# Side-chain substitutions in a minibinder against SarZ

A tryptophan on one helix of SarZ, an HTH-type transcriptional regulator from Apibacter, was the landmark of a binding site rich in charged and polar residues. Across this site lay a 67-residue minibinder, which met the target with two helices and the loop between them. All structures and binding effects described here were predicted by computation, and none was measured in an experiment.

Target sequence: MVSVDSSNELSQITENEKTGFLLWKVNNYWLRSFKKRFKDLDITHSQLLLLLSIFWSKTNELNLTQKELSYKSGIDAMTTSTALRTLQKKGLIIRNINNKDTRTHLIEITEKGKTIVKKANDIIKNFNNSFFSCLKDQQKQFQENLINLLLSDENSKQHLLKYYQKELEKFNITVENK

Starting binder sequence: GPEERRLRALGRFIGRALAENLEMKAEEITEPASDSDDPEDKRELYAYAAGVRAVKREVLKGVKALN

Each mutant was built on the best design so far, called the incumbent, and compared with it. Every substitution was made in the binder.

## 1. Arginine in place of Lys25

With arginine in place of Lys25, predicted affinity decreased. The lysine, on the binder's first helix, had formed a salt bridge with target Asp76. Arginine kept the positive charge, so its bulkier tip may have fitted less well, but the mutant could not be placed reliably enough to tell. The starting design remained the incumbent.

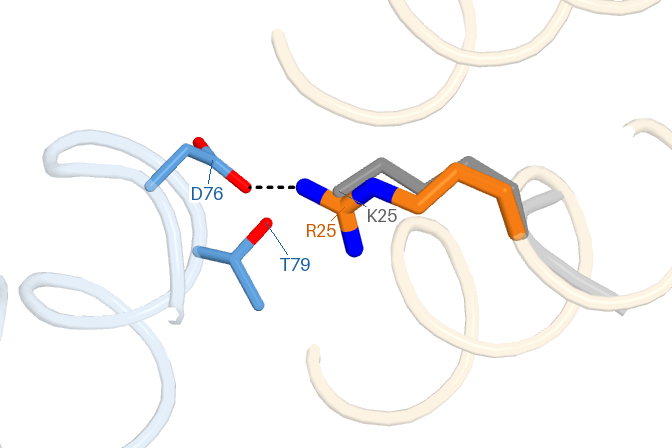
Arginine (orange) in place of binder Lys25 (gray), with target Asp76 and Thr79 in blue. Only one of the repeated predictions is pictured each time, with dashes for its possible hydrogen bonds; the discussion ignores those that don't recur across predictions.

## 2. Leucine in place of Ile29

Checked in silico, leucine in place of Ile29 looked like a downgrade. This first-helix isoleucine had only grazed target Asp76 and Thr79, and the mutant's position on SarZ was uncertain. Such marginal contacts did not explain the loss. Isoleucine stayed.

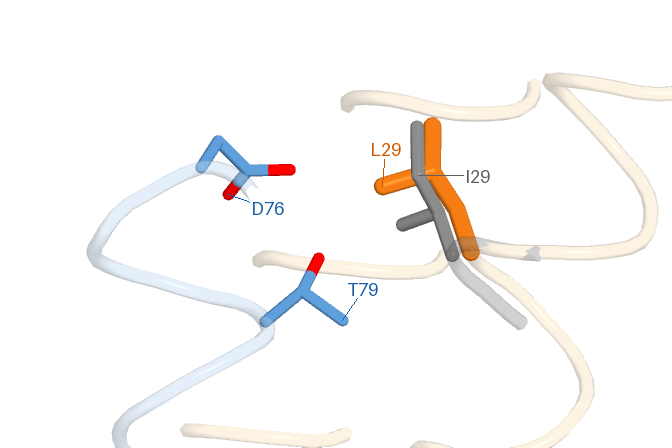
Leucine in place of binder Ile29, with target Asp76 and Thr79.

## 3. Histidine in place of Glu31

Histidine in place of Glu31 gave what was predicted to be a far looser binder than the incumbent. From the first helix, the glutamate had rested against target Thr44 and hydrogen-bonded to the backbone of target His45. No dependable model of the new complex emerged, but a shorter, rigid ring may have been unable to reach that backbone as the flexible carboxylate had. Glutamate was retained.

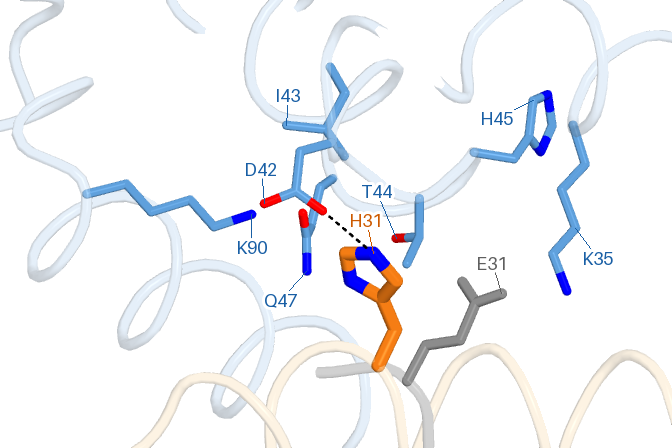
Histidine in place of binder Glu31, with target residues including Lys35, Thr44, His45 and Gln47.

## 4. Aspartate in place of Glu28

Once the binder acquired aspartate in place of Glu28, the modelled complex was more stable. This first-helix position kept its backbone hydrogen bond with target Ser46 and gained a salt bridge with target Lys35. Shortening the side chain by a methylene group probably set the same negative charge in a better place to meet the lysine. This mutant became the incumbent.

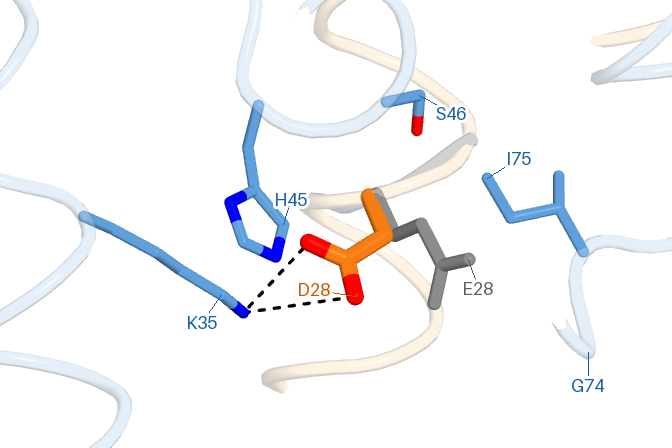
Aspartate in place of binder Glu28, with target residues including Lys35, His45 and Ser46.

## 5. Tryptophan in place of Asp28

Tryptophan in place of Asp28 was evaluated, and the mutant was predicted to bind far more weakly than the incumbent. The substitution removed the charge that had paired with target Lys35 and put a large indole where the binder had hydrogen-bonded to target Ser46. Lost attraction and crowding were both plausible causes, although the bound arrangement was unresolved. Asp28 was kept.

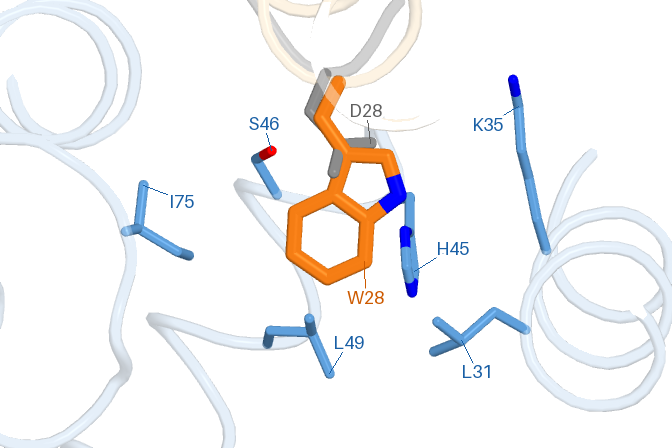
Tryptophan in place of binder Asp28, with target residues including Leu31, Lys35, His45 and Ser46.

## 6. Leucine in place of Ile29, alongside Asp28

When leucine in place of Ile29 was tried on the design carrying Asp28, computed binding worsened. Like isoleucine, leucine merely brushed target Asp76 and Thr79. Elsewhere, binder Tyr48 lost its packing against target Asp76, while binder Glu44 settled against target Met78. The different branching may therefore have acted indirectly, by nudging the second helix. The incumbent stood.

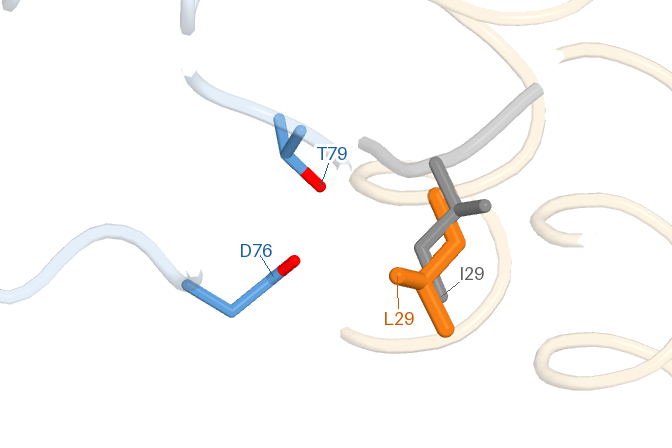
Leucine in place of binder Ile29, shown with target Asp76 and Thr79.

## 7. Leucine in place of Asp37

As a result of putting leucine in place of Asp37, predicted affinity fell. The aspartate, in the binder's loop, had lain against target Lys89 and formed a salt bridge with it, whereas leucine leaned on target Thr86. Binder Tyr48 gained a hydrogen bond to target Asp76, but binder Ala9, Glu27 and Asp35 lost their respective contacts with target Gln12, Arg32 and Thr44. Nonpolar packing seemed a poor exchange for the charge pair, and Asp37 stayed.

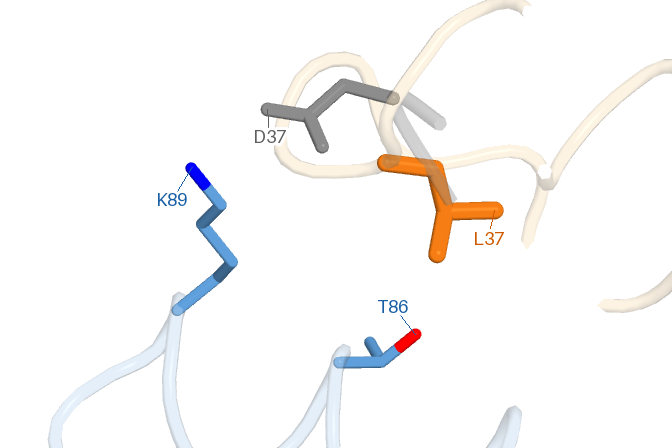
Leucine in place of binder Asp37, with target Thr86 and Lys89.

## 8. Glutamine in place of Asn21

In silico, glutamine in place of Asn21 looked like a step down. Midway along the first helix, the asparagine had packed against the landmark tryptophan, target Trp24, and hydrogen-bonded to target Asn28. Glutamine kept the packing but made its hydrogen bond to Trp24 instead. Its extra length probably carried the amide out of register with Asn28. The mutant was set aside.

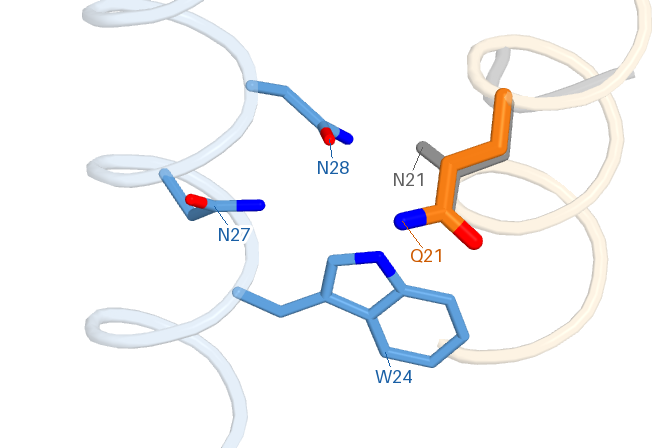
Glutamine in place of binder Asn21, with target Trp24, Asn27 and Asn28.

## 9. Leucine in place of Arg6

With leucine in place of Arg6, the design was computed to be a much looser binder than the incumbent. Near the start of the first helix, the arginine had formed a salt bridge with target Glu17, which leucine could not supply. Losing it may have released that end of the helix, though the mutant yielded no trustworthy complex to confirm this. Arginine was retained.

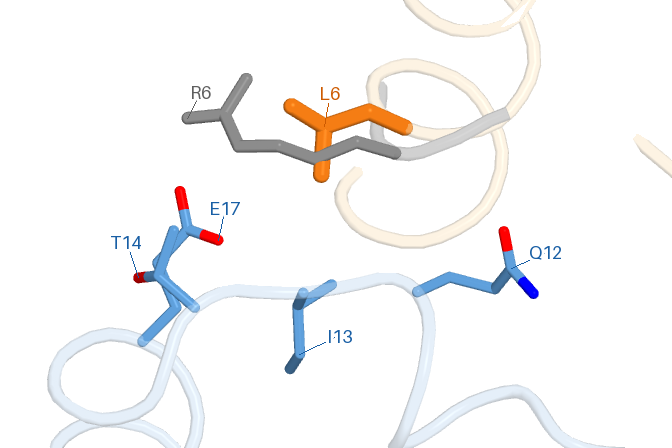
Leucine in place of binder Arg6, laid onto the earlier design's pose, with target Gln12, Ile13, Thr14 and Glu17.

## 10. Methionine in place of Arg5

Given methionine in place of Arg5, the complex was expected to be about as stable as before. This first-helix arginine had scarcely reached target Gln12, while methionine packed against it. A little extra contact with a polar residue at the edge of the site apparently counted for little, and the substitution was not carried forward.

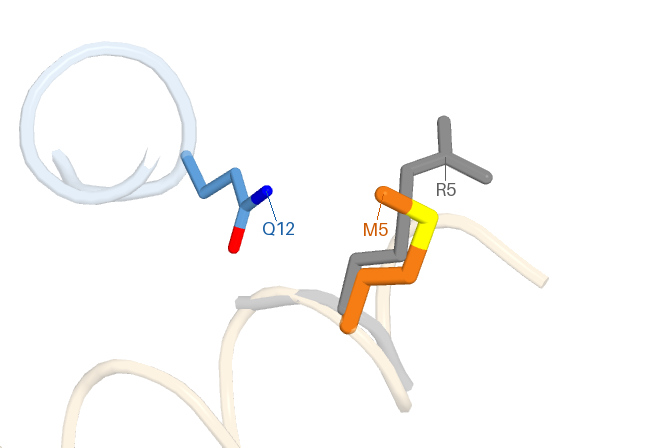
Methionine in place of binder Arg5, with target Gln12.

## 11. Leucine in place of Phe13

Leucine in place of Phe13 was evaluated, and this mutant was predicted to bind far more strongly than the incumbent. The first-helix phenylalanine had sat against target Glu9, Leu10, Ile13 and Phe21. Leucine kept these partners except for Leu10, and it also reached target Ser6. Binder Ala9 gained packing against target Glu9, while binder Leu10 and Ile14 lost theirs against target Phe21.

The smaller aliphatic side chain may have let the helix seat more comfortably on this partly hydrophobic patch, although the exchange of contacts did not by itself explain so large a gain. The mutant, carrying Leu13 and Asp28, became the incumbent.

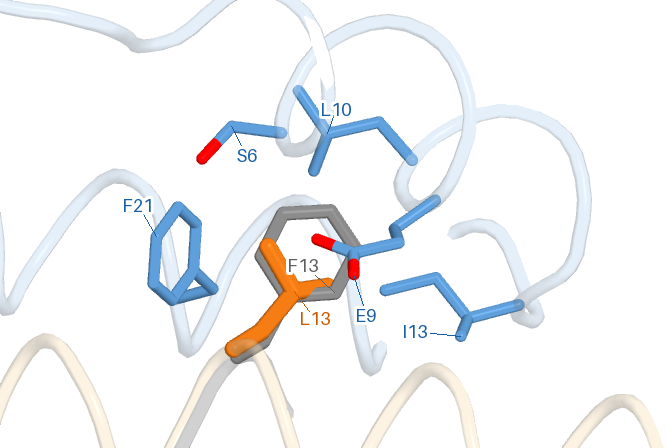
Leucine in place of binder Phe13, with target Ser6, Glu9, Leu10, Ile13 and Phe21.

## 12. Asparagine in place of Tyr48

For asparagine in place of Tyr48, modelled binding worsened sharply. From the second helix, the tyrosine had packed against target Asp76 and Met78. Aromatic rings pair well with methionine, and a small polar amide probably could not cover the same surface, though the mutant's placement was too uncertain to show this. Tyrosine stayed.

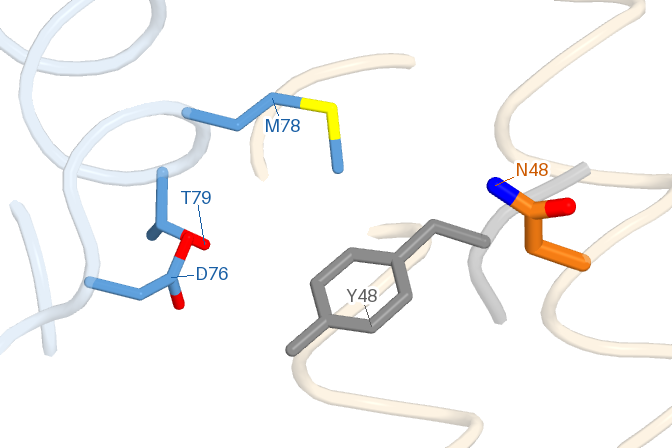
Asparagine in place of binder Tyr48, with target Asp76, Met78 and Thr79.

## 13. Tyrosine in place of Leu18

With tyrosine in place of Leu18, predicted affinity roughly held. Both side chains reached from the first helix to lie against target Trp24, and the ring and hydroxyl found no new partner. Either residue seemed to offer the tryptophan enough nonpolar surface. The incumbent kept its leucine.

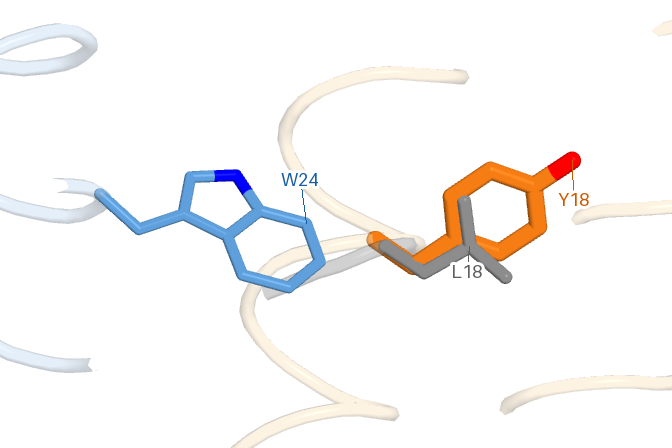
Tyrosine in place of binder Leu18, with target Trp24.

## 14. Glutamine in place of Asn21, alongside Leu13

Checked computationally on the design carrying Leu13, glutamine in place of Asn21 again looked like a downgrade. Here asparagine had hydrogen-bonded to both Trp24 and Asn28 of the target, and glutamine kept only the bond and packing with Trp24. Target Asn28 gained a backbone hydrogen bond with binder Ala17 but lost packing from binder Glu20. Both glutamine mutants thus lacked the link from position 21 to Asn28, a likely common cause. Asparagine was retained.

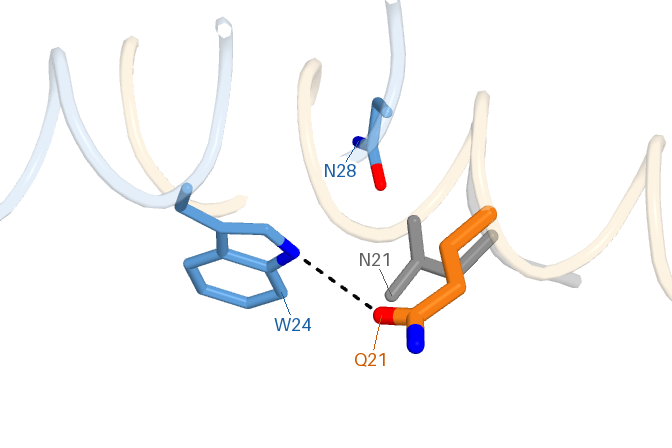
Glutamine in place of binder Asn21, with target Trp24 and Asn28.

## 15. Arginine in place of Glu44

Arginine in place of Glu44 produced a binder predicted to be about as tight as the incumbent. Either side chain at this second-helix position only skimmed target Met78. Tolerance of a full charge reversal suggested that the position contributed little to the interface. The incumbent was unchanged.

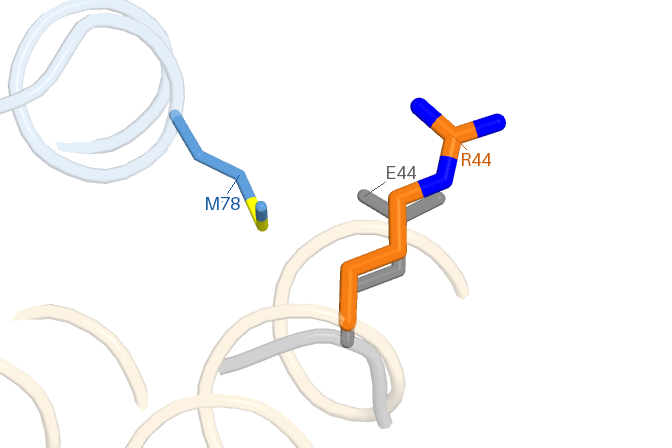
Arginine in place of binder Glu44, with target Met78.

## 16. Leucine in place of Asp35

When the binder took leucine in place of Asp35, the modelled complex was far less stable. At the end of the first helix, aspartate had packed against target Thr44, hydrogen-bonded to target Gln47 and formed a salt bridge with target Lys90. Leucine made only glancing contact with target Gln47 and Thr86.

Binder Asp28 and Asp41 also lost their respective hydrogen bonds with target Ser46 and Thr82, and binder Asp37 no longer packed against target Lys89. A salt bridge gained between binder Lys25 and target Asp76 did not compensate. The aspartate appeared to support a wider polar network, and it was kept.

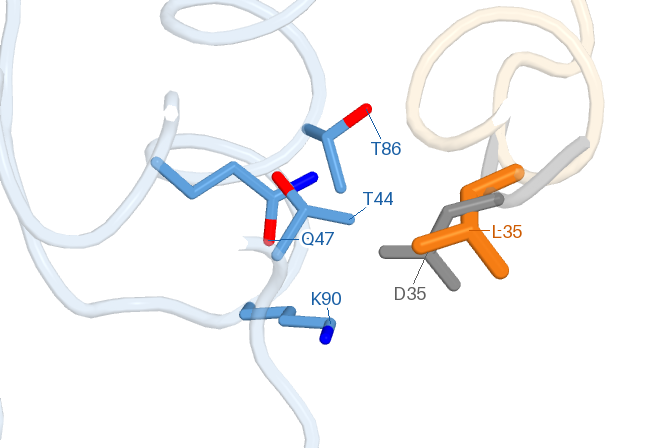
Leucine in place of binder Asp35, with target Thr44, Gln47, Thr86 and Lys90.

## 17. Valine in place of Pro32

As a result of putting valine in place of Pro32, predicted affinity increased. Late in the first helix, proline had only lightly touched target Thr44, Ser46, Thr79 and Thr82, whereas valine nestled against target Thr79, Thr82 and Ala83. Binder Lys25 gained a salt bridge with target Asp76, while binder Asn21 lost packing against target Trp24 and binder Asp28 lost its backbone hydrogen bond with target Ser46.

Valine's methyl groups probably suited those of the threonines and alanine, and removing a helical proline may also have eased the backbone. This mutant became the incumbent.

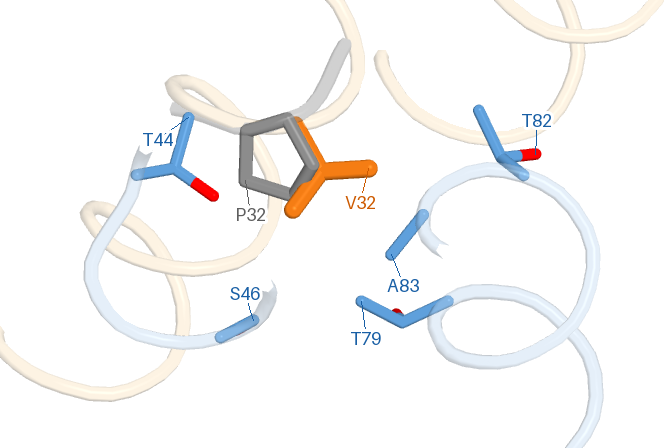
Valine in place of binder Pro32, with target Thr44, Ser46, Thr79, Thr82 and Ala83.

## 18. Asparagine in place of Lys25

For asparagine in place of Lys25, computed binding held about level. The salt bridge with target Asp76 disappeared, and asparagine found no lasting partner on SarZ. Binder Asn21 regained packing against target Trp24, while binder Met24 lost it against target Leu31. The bridge seemed dispensable in this design, suggesting that arginine's earlier penalty had come from its own fit. Lysine stayed.

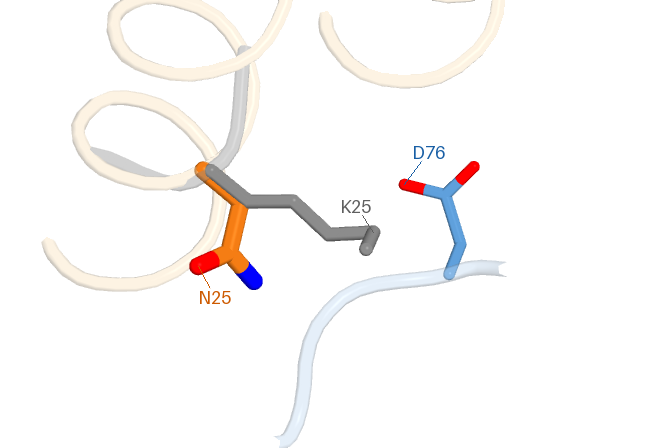
Asparagine in place of binder Lys25, with target Asp76.

## The resulting design

The best design carried leucine in place of Phe13, aspartate in place of Glu28 and valine in place of Pro32. It was predicted to bind far better than the starting design, and its interface was modelled with confidence.

Final binder sequence: GPEERRLRALGRLIGRALAENLEMKAEDITEVASDSDDPEDKRELYAYAAGVRAVKREVLKGVKALN

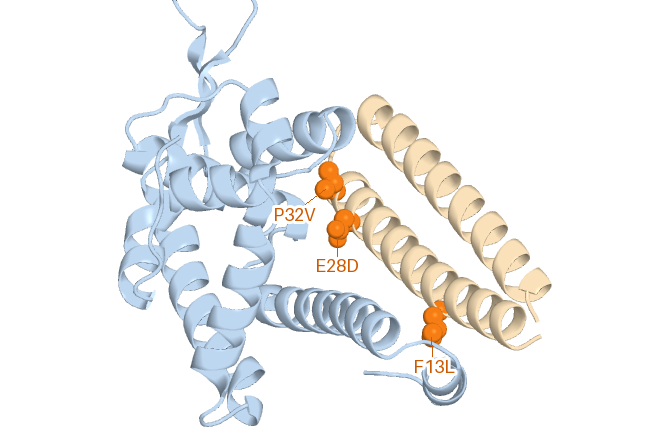
The whole final complex, with SarZ in pale blue, the binder in pale orange and the substituted side chains Leu13, Asp28 and Val32 as orange spheres.

## What SarZ wanted from a binder

The predictions favored compact nonpolar side chains at two binder positions: leucine at 13, against target Ile13 and Phe21, and valine at 32, against target Thr79, Thr82 and Ala83. They preferred the broad ring of Tyr48 over target Met78, and the short amide of Asn21 beside target Trp24 and Asn28.

They also favored complementary charges, with binder Arg6 facing target Glu17 and binder aspartates at 28, 35 and 37 facing target Lys35, Lys90 and Lys89, respectively. Binder Glu31 was worth keeping beside target Thr44. Binder Arg12, Arg16, Glu20 and Asp41 formed further salt bridges in the final model, but their importance went untested. Binder positions 5, 18 and 44 each tolerated the one alternative tried, and position 25 accepted asparagine but fared worse with arginine.

The predictions weighed most heavily against leucine at binder position 6 or 35, tryptophan at 28, histidine at 31 and asparagine at 48. They also argued for avoiding leucine at 29 or 37, and even the modest lengthening of Asn21 to glutamine.